Mutating a minibinder against a bacterial oxidoreductase domain

The surface this binder covers combines an exposed beta strand, a neighboring helix that presents arginines, and nearby loops. Along the strand, a run of leucines gives way to a tyrosine flanked by aspartates. The target is a bacterial pyruvate/ketoisovalerate oxidoreductase catalytic domain-containing protein, and the binder is a 73-residue minibinder. All structures and changes in binding described here are computed, and none has been measured.

Target sequence: MKRIVFTGVGGQSVRAVSRILAMALKELDYEVTLLLDYDSSIRNQRISAYLTYGQKPIENPMIDEADVLIRLHQKGDQLVAQKTICDTGLCTDEEVPFGMMGIEKFGQAIFGNMIALGRLFRLIDIDIGHLELEKLLPRTYVKENLKAIQTGYDLNLYED

Starting binder sequence: GATIRSLKRLPDGRWILEIRVDPDDDEDPEEIEDRALALFAEVVAALGLDVPHFNLAQNFKDEKPTFTFSFAN

Computed backbone of the complex, before any changes:
């Protein structure tokens, strides 16, 4: 059983990337539970996605320690993880300038979240060539999102 | 449409609300979730509750999207 956490702030990106991951894992016949934790008392300043997947049904998706934590914003949750991937300056484990890459390669920082999803797919050993990613993505910016995911997937683990 | 599948109050005072969404053919997953969130907001208002924090869970077992909200006053 694997436990993945995306954490950041309001908007669509945490929901979008976590849902794409959940649907991709379901397409690969995993049992998947996605829990979104909303804190609306601070005007959607923080949202976290807790994703659990495995071969057996998941009865209690409680996550107090993650296998992978993806930290996309300074206001995101902090939690113990085997591996942390983060935007620049947000952790000490693996820093990737996702937002800046989004701007430089695709014109907007928001595409950095799809780059982060691609990196995650590689980290958890999902062969994205076996996925119908185009059908899982939002209808807007499909080509850009596909390229962003591929960019993150192809990041060299040893050159960051 | 979005429909309420169940609404119950647990002994500890928390609510569990299950909403099913029947999506349109070309509807994005976030649009589907937004319809569930809108119906959730209507239920919370009808109950007279102020819910600053809640969980939304999906297990992807059902043929149609089903969302489970866990919340308290």

In the starting model, the binder's third strand pairs with the target's strand through backbone hydrogen bonds, while its first helix and the preceding loop face target Arg15, Arg19 and Arg139. Each step mutates the current lead, meaning the best design so far, and is judged against it.

Step 1 is N55D, in the binder's third strand, where Asn55 rests against target Leu35 and hydrogen bonds to target Asp37. In the prediction, N55D appears to compromise binding severely. The variant has no reliable bound arrangement. A likely reason is that a neutral hydrogen bond donor has become a negative charge beside an aspartate. Asn55 stays.

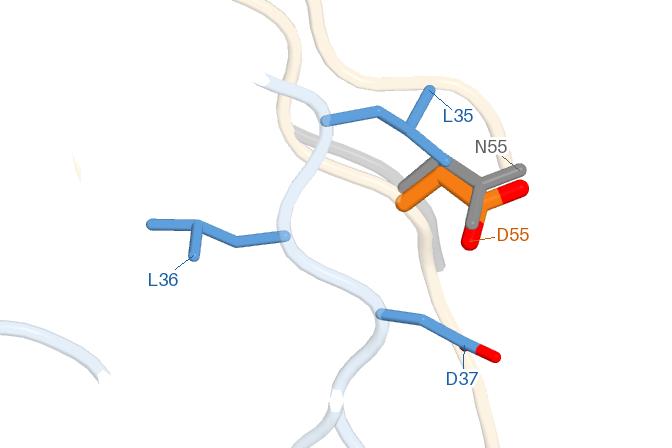
Binder mutation N55D is shown with the old side chain in gray, the new one in orange, and target Leu35, Leu36 and Asp37 in blue. The close-ups each come from a single predicted structure, whose polar contacts are dashed; the text goes by what most predictions agree on, which may be fewer bonds.

Step 2 is D28E/F54M. Binder Asp28, in the loop before the first helix, forms a salt bridge with target Arg139 and hydrogen bonds to its backbone. Binder Phe54, in the third strand, lies against target Tyr38 and pairs with its backbone. When D28E/F54M is evaluated for binding, the computed call is strongly unfavorable. The binder can no longer be placed with confidence. The longer acid may fit poorly, or methionine may be a poor substitute for the ring, but the effects cannot be separated. Neither mutation is kept.

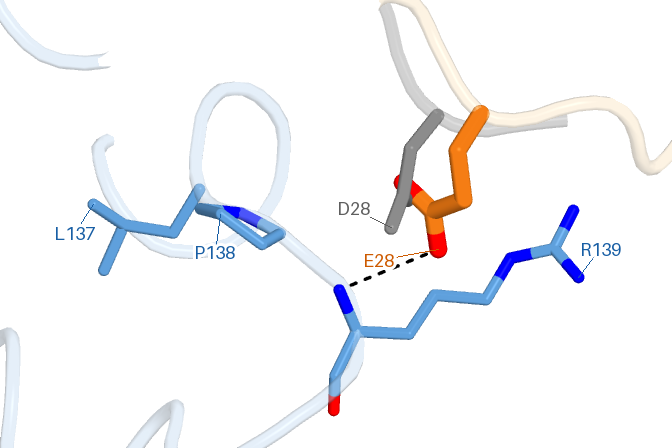
Binder mutation D28E is shown with target Leu137, Pro138 and Arg139.

Step 3 is F67W, in the binder's fourth strand, where Phe67 only grazes target Arg19. Relative to the current lead, F67W is predicted to bind worse. Tryptophan does settle against Arg19, but binder Pro29 loses contact with target Met23, and binder Glu33 loses its hydrogen bond to target Tyr38. The larger ring may nudge the first helix out of position. Phe67 stays.

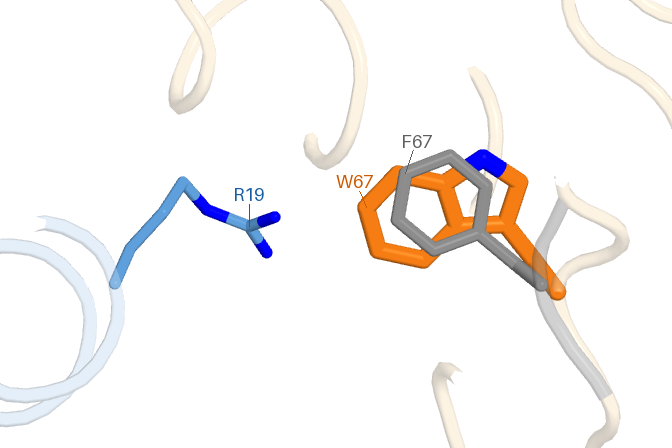
Binder mutation F67W is shown with target Arg19.

Step 4 is L56V/Q58Y, both in the third strand. Binder Leu56 touches target Leu36 and Tyr38, and binder Gln58 hydrogen bonds to target Arg19. Their backbones pair with target Leu36 and Leu34, respectively. The L56V/Q58Y variant shows improved predicted binding and becomes the current lead. The backbone pairing survives, Val56 still touches Tyr38, and Tyr58 lies across Leu34 and Leu36. An aromatic ring plausibly covers these leucines better than an amide does, though neither mutation is tested alone.

Contacts also shift elsewhere. Binder Glu30 gains a salt bridge to target Arg15, and binder Asn55 rests against target Asp37. The binder gives up the salt bridge from its Asp28 to Arg139, the contact from its Pro29 to Met23, and the hydrogen bond from its Glu33 to Tyr38.

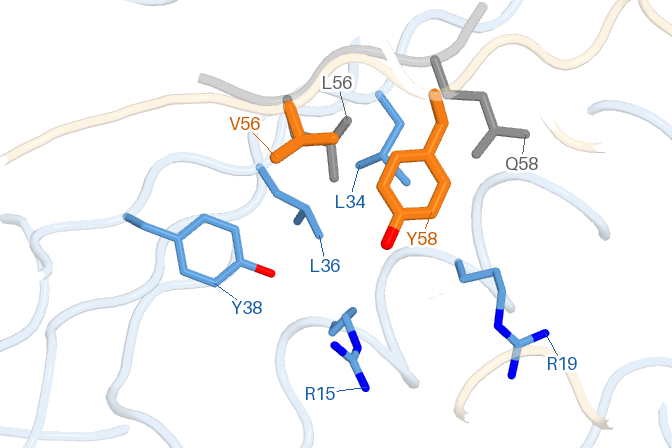
Binder mutations L56V/Q58Y are shown with target Arg15, Arg19, Leu34, Leu36 and Tyr38.

Step 5 is F60Y. Binder Phe60, in the loop after the third strand, nestles against target Ala22, Lys26 and Leu34. With F60Y, the binder is expected to hold the target less avidly. Tyrosine only brushes target Arg19, Ala22 and Leu34, and binder Glu30 loses its salt bridge. This largely nonpolar patch probably accommodates the added hydroxyl poorly. Phe60 stays.

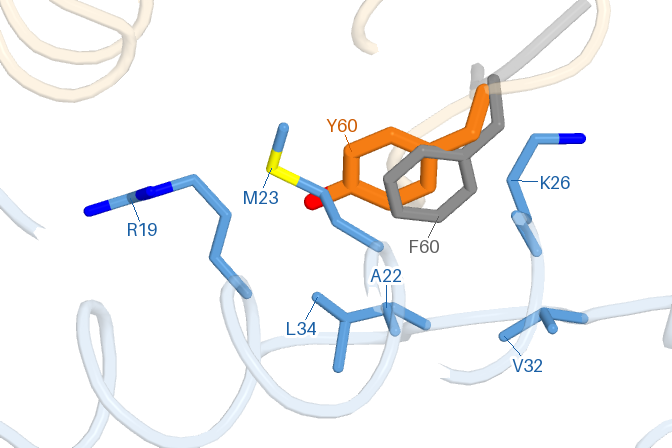
Binder mutation F60Y is shown with target Arg19, Ala22, Met23, Lys26, Val32 and Leu34.

Step 6 is D34N, in the first helix, where binder Asp34 forms a salt bridge with target Arg15. By the calculation, D34N appears to be about neutral. Asparagine hydrogen bonds to Arg15, and the backbone of binder Phe60 gains a hydrogen bond to target Lys26. These may make up for the lost charge pairing. Without a clear gain, the lead keeps Asp34.

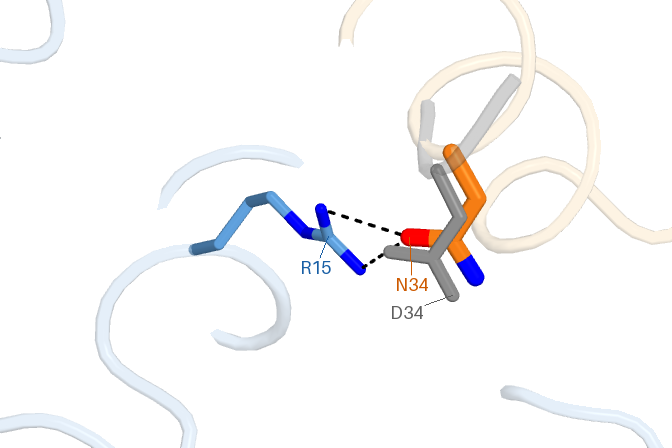
Binder mutation D34N is shown with target Arg15.

Step 7 is F54E, replacing the binder ring that lies against target Tyr38. The computed verdict on F54E is strongly unfavorable, and no dependable complex emerges. Glutamate removes aromatic packing and brings negative charge toward a target strand already bearing Asp37 and Asp39. Either could matter, and a need for the ring would also fit step 2. Phe54 stays.

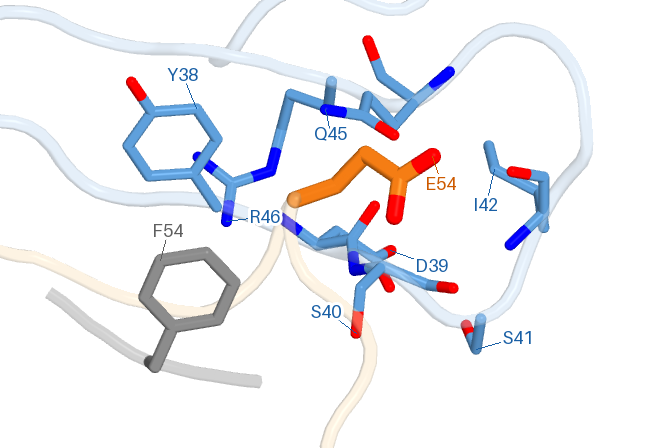
Binder mutation F54E is laid onto the earlier design's pose, near target Tyr38, Asp39, Ser40 and Ser41.

Step 8 is Y58A, at the binder tyrosine covering target Leu34 and Leu36. Compared with the current lead, Y58A is predicted to bind far worse. Its position on the target becomes uncertain. Alanine can still make backbone hydrogen bonds, so the result suggests that the large side chain matters, by covering the leucines or by supporting the strand's shape. Tyr58 stays.

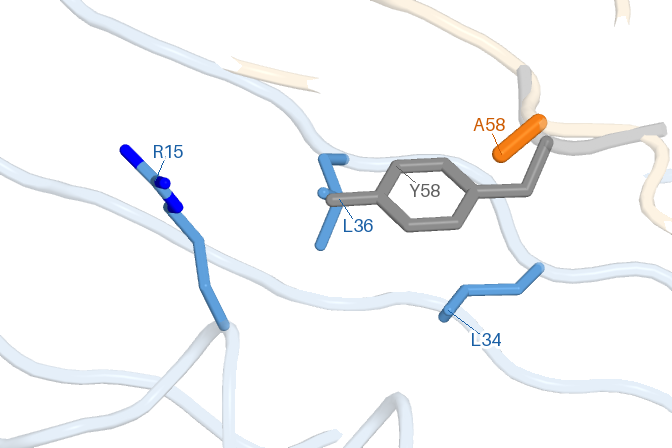
Binder mutation Y58A is shown with target Arg15, Leu34 and Leu36.

Step 9 is E30K, near the start of the first helix, where binder Glu30 forms a salt bridge with target Arg15. The E30K variant shows reduced binding in the model. Lysine puts a positive charge close to Arg15, presumably turning attraction into repulsion, and binder Asn55 no longer rests against target Asp37. The mutation is dropped.

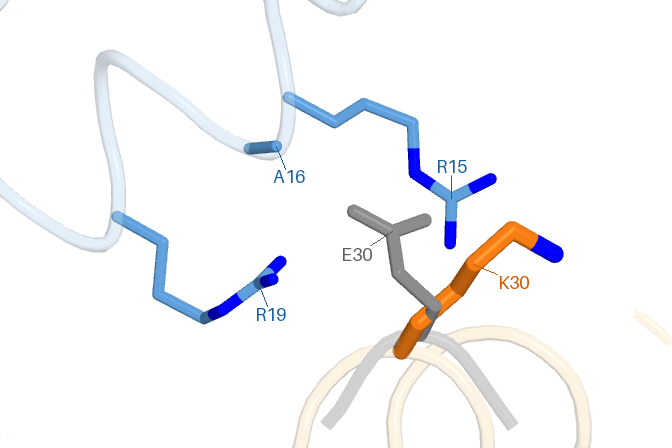
Binder mutation E30K is shown with target Arg15, Ala16 and Arg19.

Step 10 is D28N/E30D. In the lead, binder Asp28 lies against target Arg139, and binder Glu30 pairs with target Arg15. With D28N/E30D, the binder is predicted to bind less avidly. Asn28 only skims target Pro138 and Arg139, while Asp30 forms its salt bridge with target Arg19 instead. The looser loop, the redirected acid or both could be responsible. Neither mutation is kept.

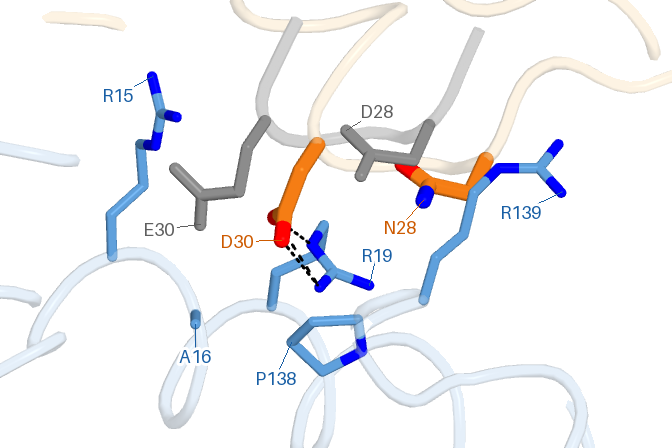
Binder mutations D28N/E30D are shown with target Arg15, Ala16, Arg19, Pro138 and Arg139.

Step 11 is H53D, in the third strand, where binder His53 touches and hydrogen bonds to target Asp37. In the prediction, H53D appears to weaken binding drastically. The model offers no trustworthy placement to inspect. As with N55D, an acid replaces a hydrogen bonding partner of Asp37, so repulsion is a reasonable inference. His53 stays.

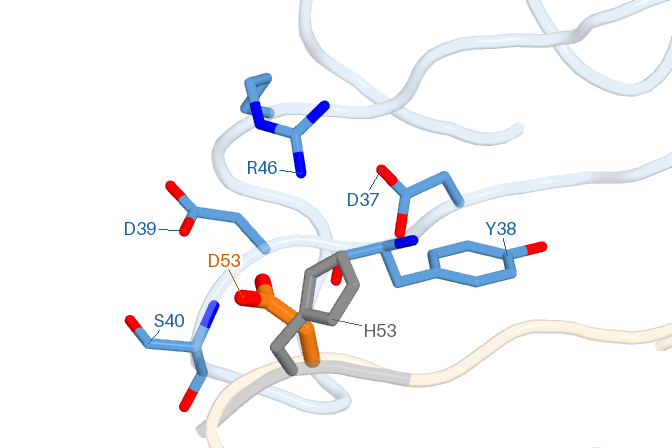
Binder mutation H53D is shown with target Asp37, Tyr38, Asp39, Ser40 and Arg46.

Step 12 is E30Y, exchanging the binder glutamate paired with target Arg15 for an aromatic residue. When E30Y is evaluated, the computed call is unfavorable. Tyrosine contacts target Ala16, Arg19 and Pro138 and hydrogen bonds to the backbone of target Leu136, while binder Pro29 loses its contact with Arg19. The new contacts apparently do not repay the loss of the acid and of the proline's packing. The lead is unchanged.

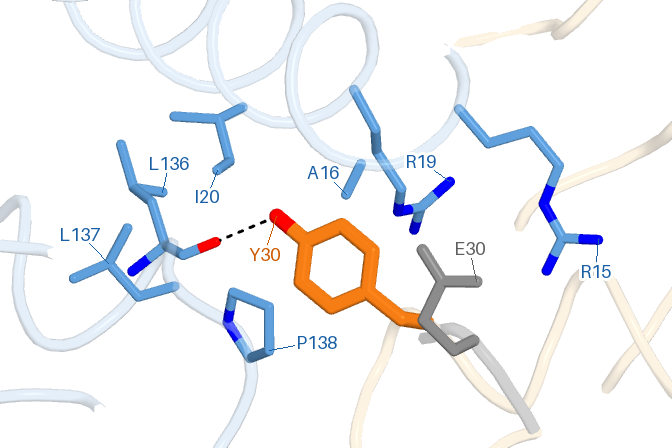
Binder mutation E30Y is shown with target residues including Arg15, Ala16, Arg19, Leu136 and Pro138.

Step 13 is E30I, which puts a branched nonpolar side chain in place of the same salt-bridging glutamate. Relative to the current lead, E30I is expected to bind worse. Isoleucine lies against target Arg15 and Ala16, and binder Glu33 loses its packing against Arg15. Taken together, the variants suggest that this position prefers a negative charge, perhaps with glutamate's reach. Glu30 stays.

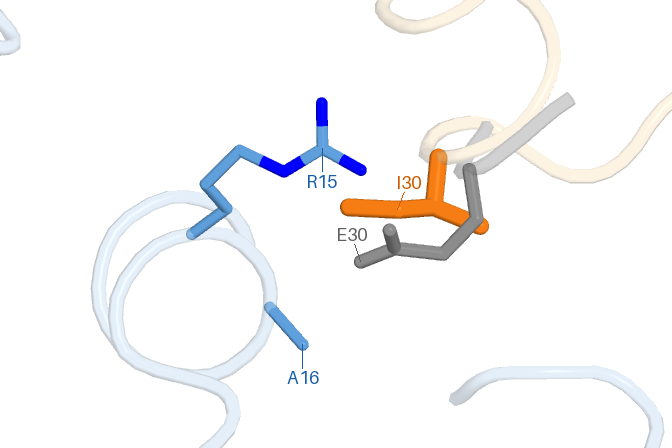
Binder mutation E30I is shown with target Arg15 and Ala16.

Step 14 is D34Q, at the binder aspartate that pairs with target Arg15. The D34Q variant shows reduced predicted binding. Glutamine makes only glancing contact with Arg15. Since asparagine is also uncharged yet tolerated, the likelier problem is the extra length, which may misplace the amide. Asp34 stays.

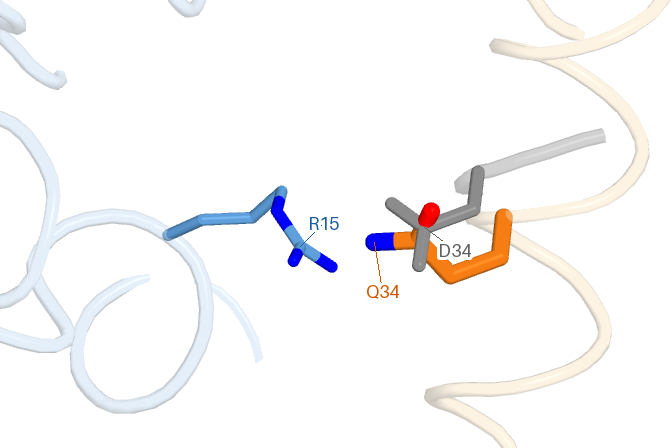
Binder mutation D34Q is shown with target Arg15.

Step 15 is P52Y/F60Q, in the loops at either end of the third strand. The backbone of binder Pro52 hydrogen bonds to target Ser40, and binder Phe60 sits against target Ala22, Lys26 and Leu34. With P52Y/F60Q, the binder is expected to bind far less avidly. No convincing bound structure results. Losing proline's rigidity or phenylalanine's nonpolar surface could explain this, and the pair does not tell us which. Neither mutation is kept.

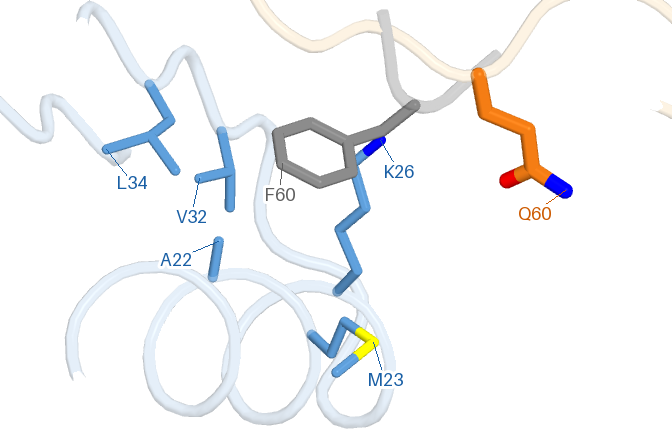
Binder mutation F60Q is shown with target Ala22, Met23, Lys26, Val32 and Leu34.

Step 16 is R20Q, in the binder's second strand, where Arg20 has no persistent contact with the target. By the calculation, R20Q appears to boost binding, and it joins the current lead. Gln20 has no persistent contact either, so the contacts do not explain the gain. Removing a positive charge might help near an arginine-rich surface, but that is conjecture.

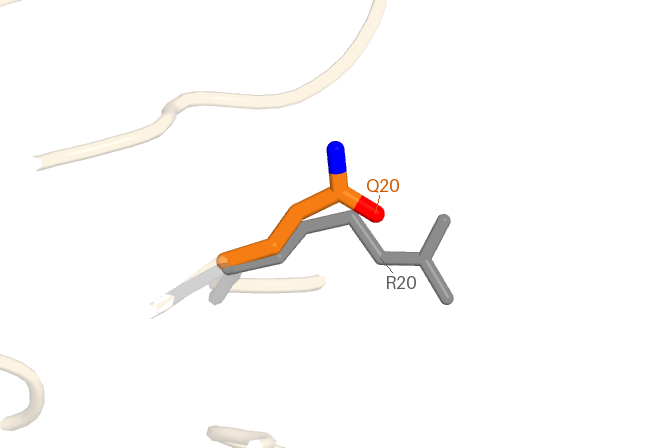
Binder mutation R20Q is shown, with no target residue near enough to be drawn.

Step 17 is L37F, in the first helix, where binder Leu37 only just reaches target Arg15 and Tyr38. The computed call on L37F is favorable, and the variant becomes the current lead. Phenylalanine presses against both residues, probably filling space that leucine leaves open, and its ring suits both an arginine and an aromatic neighbor. Binder Asp28 regains its salt bridge to target Arg139, and binder Pro29 again touches target Met23. Binder Glu30 trades its Arg15 salt bridge for contact with target Pro138, so that particular bridge seems dispensable here, and binder Val56 loses contact with Tyr38.

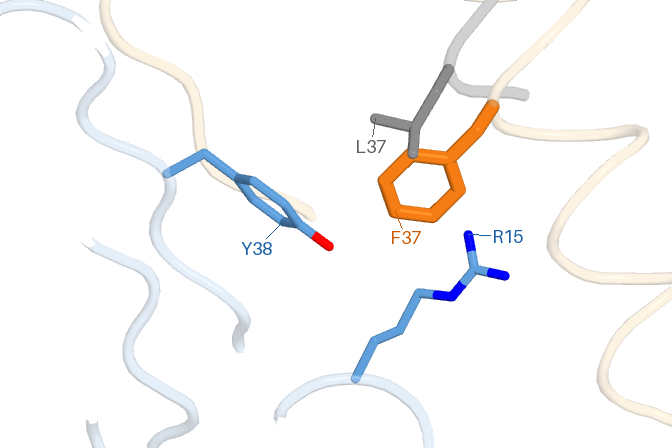
Binder mutation L37F is shown with target Arg15 and Tyr38.

The best design overall carries R20Q/L37F/L56V/Q58Y. It is predicted to bind far better than the starting design, and its interface is modelled with confidence.

Final binder sequence: GATIRSLKRLPDGRWILEIQVDPDDDEDPEEIEDRAFALFAEVVAALGLDVPHFNVAYNFKDEKPTFTFSFAN

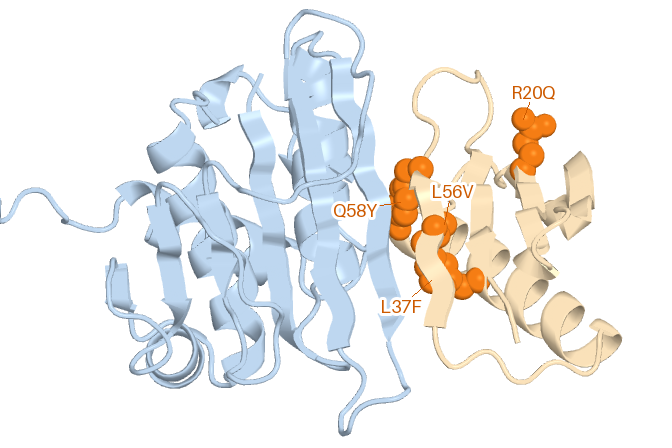
The whole final complex is shown with the target in pale blue, the binder in pale orange, and the side chains of R20Q/L37F/L56V/Q58Y as orange spheres.

Against this target, the predictions favor a binder strand that pairs with the backbone from target Leu34 to Ser40 and covers the nonpolar side chains beside it. That means binder Phe54 and, from the helix, Phe37 against target Tyr38, binder Tyr58 alongside Val56 over target Leu34 and Leu36, and binder Phe60 against target Ala22, Lys26 and Leu34. Acids at binder positions 53, 54 and 55 are strongly disfavored, with His53 and Asn55 preferred near target Asp37. Alanine at binder position 58 is also very costly, and adding a hydroxyl to the ring at position 60 is unfavorable.

Facing target Arg15, Arg19 and Arg139, the predictions favor an acidic helix and loop. Binder Asp28, Glu31, Glu33 and Asp34 supply the final salt bridges, though Glu31 and Glu33 are never varied. Binder position 30 does better with glutamate than with lysine, tyrosine or isoleucine, and position 34 prefers a short aspartate or asparagine to glutamine. Away from the interface, glutamine is favored over arginine at binder position 20.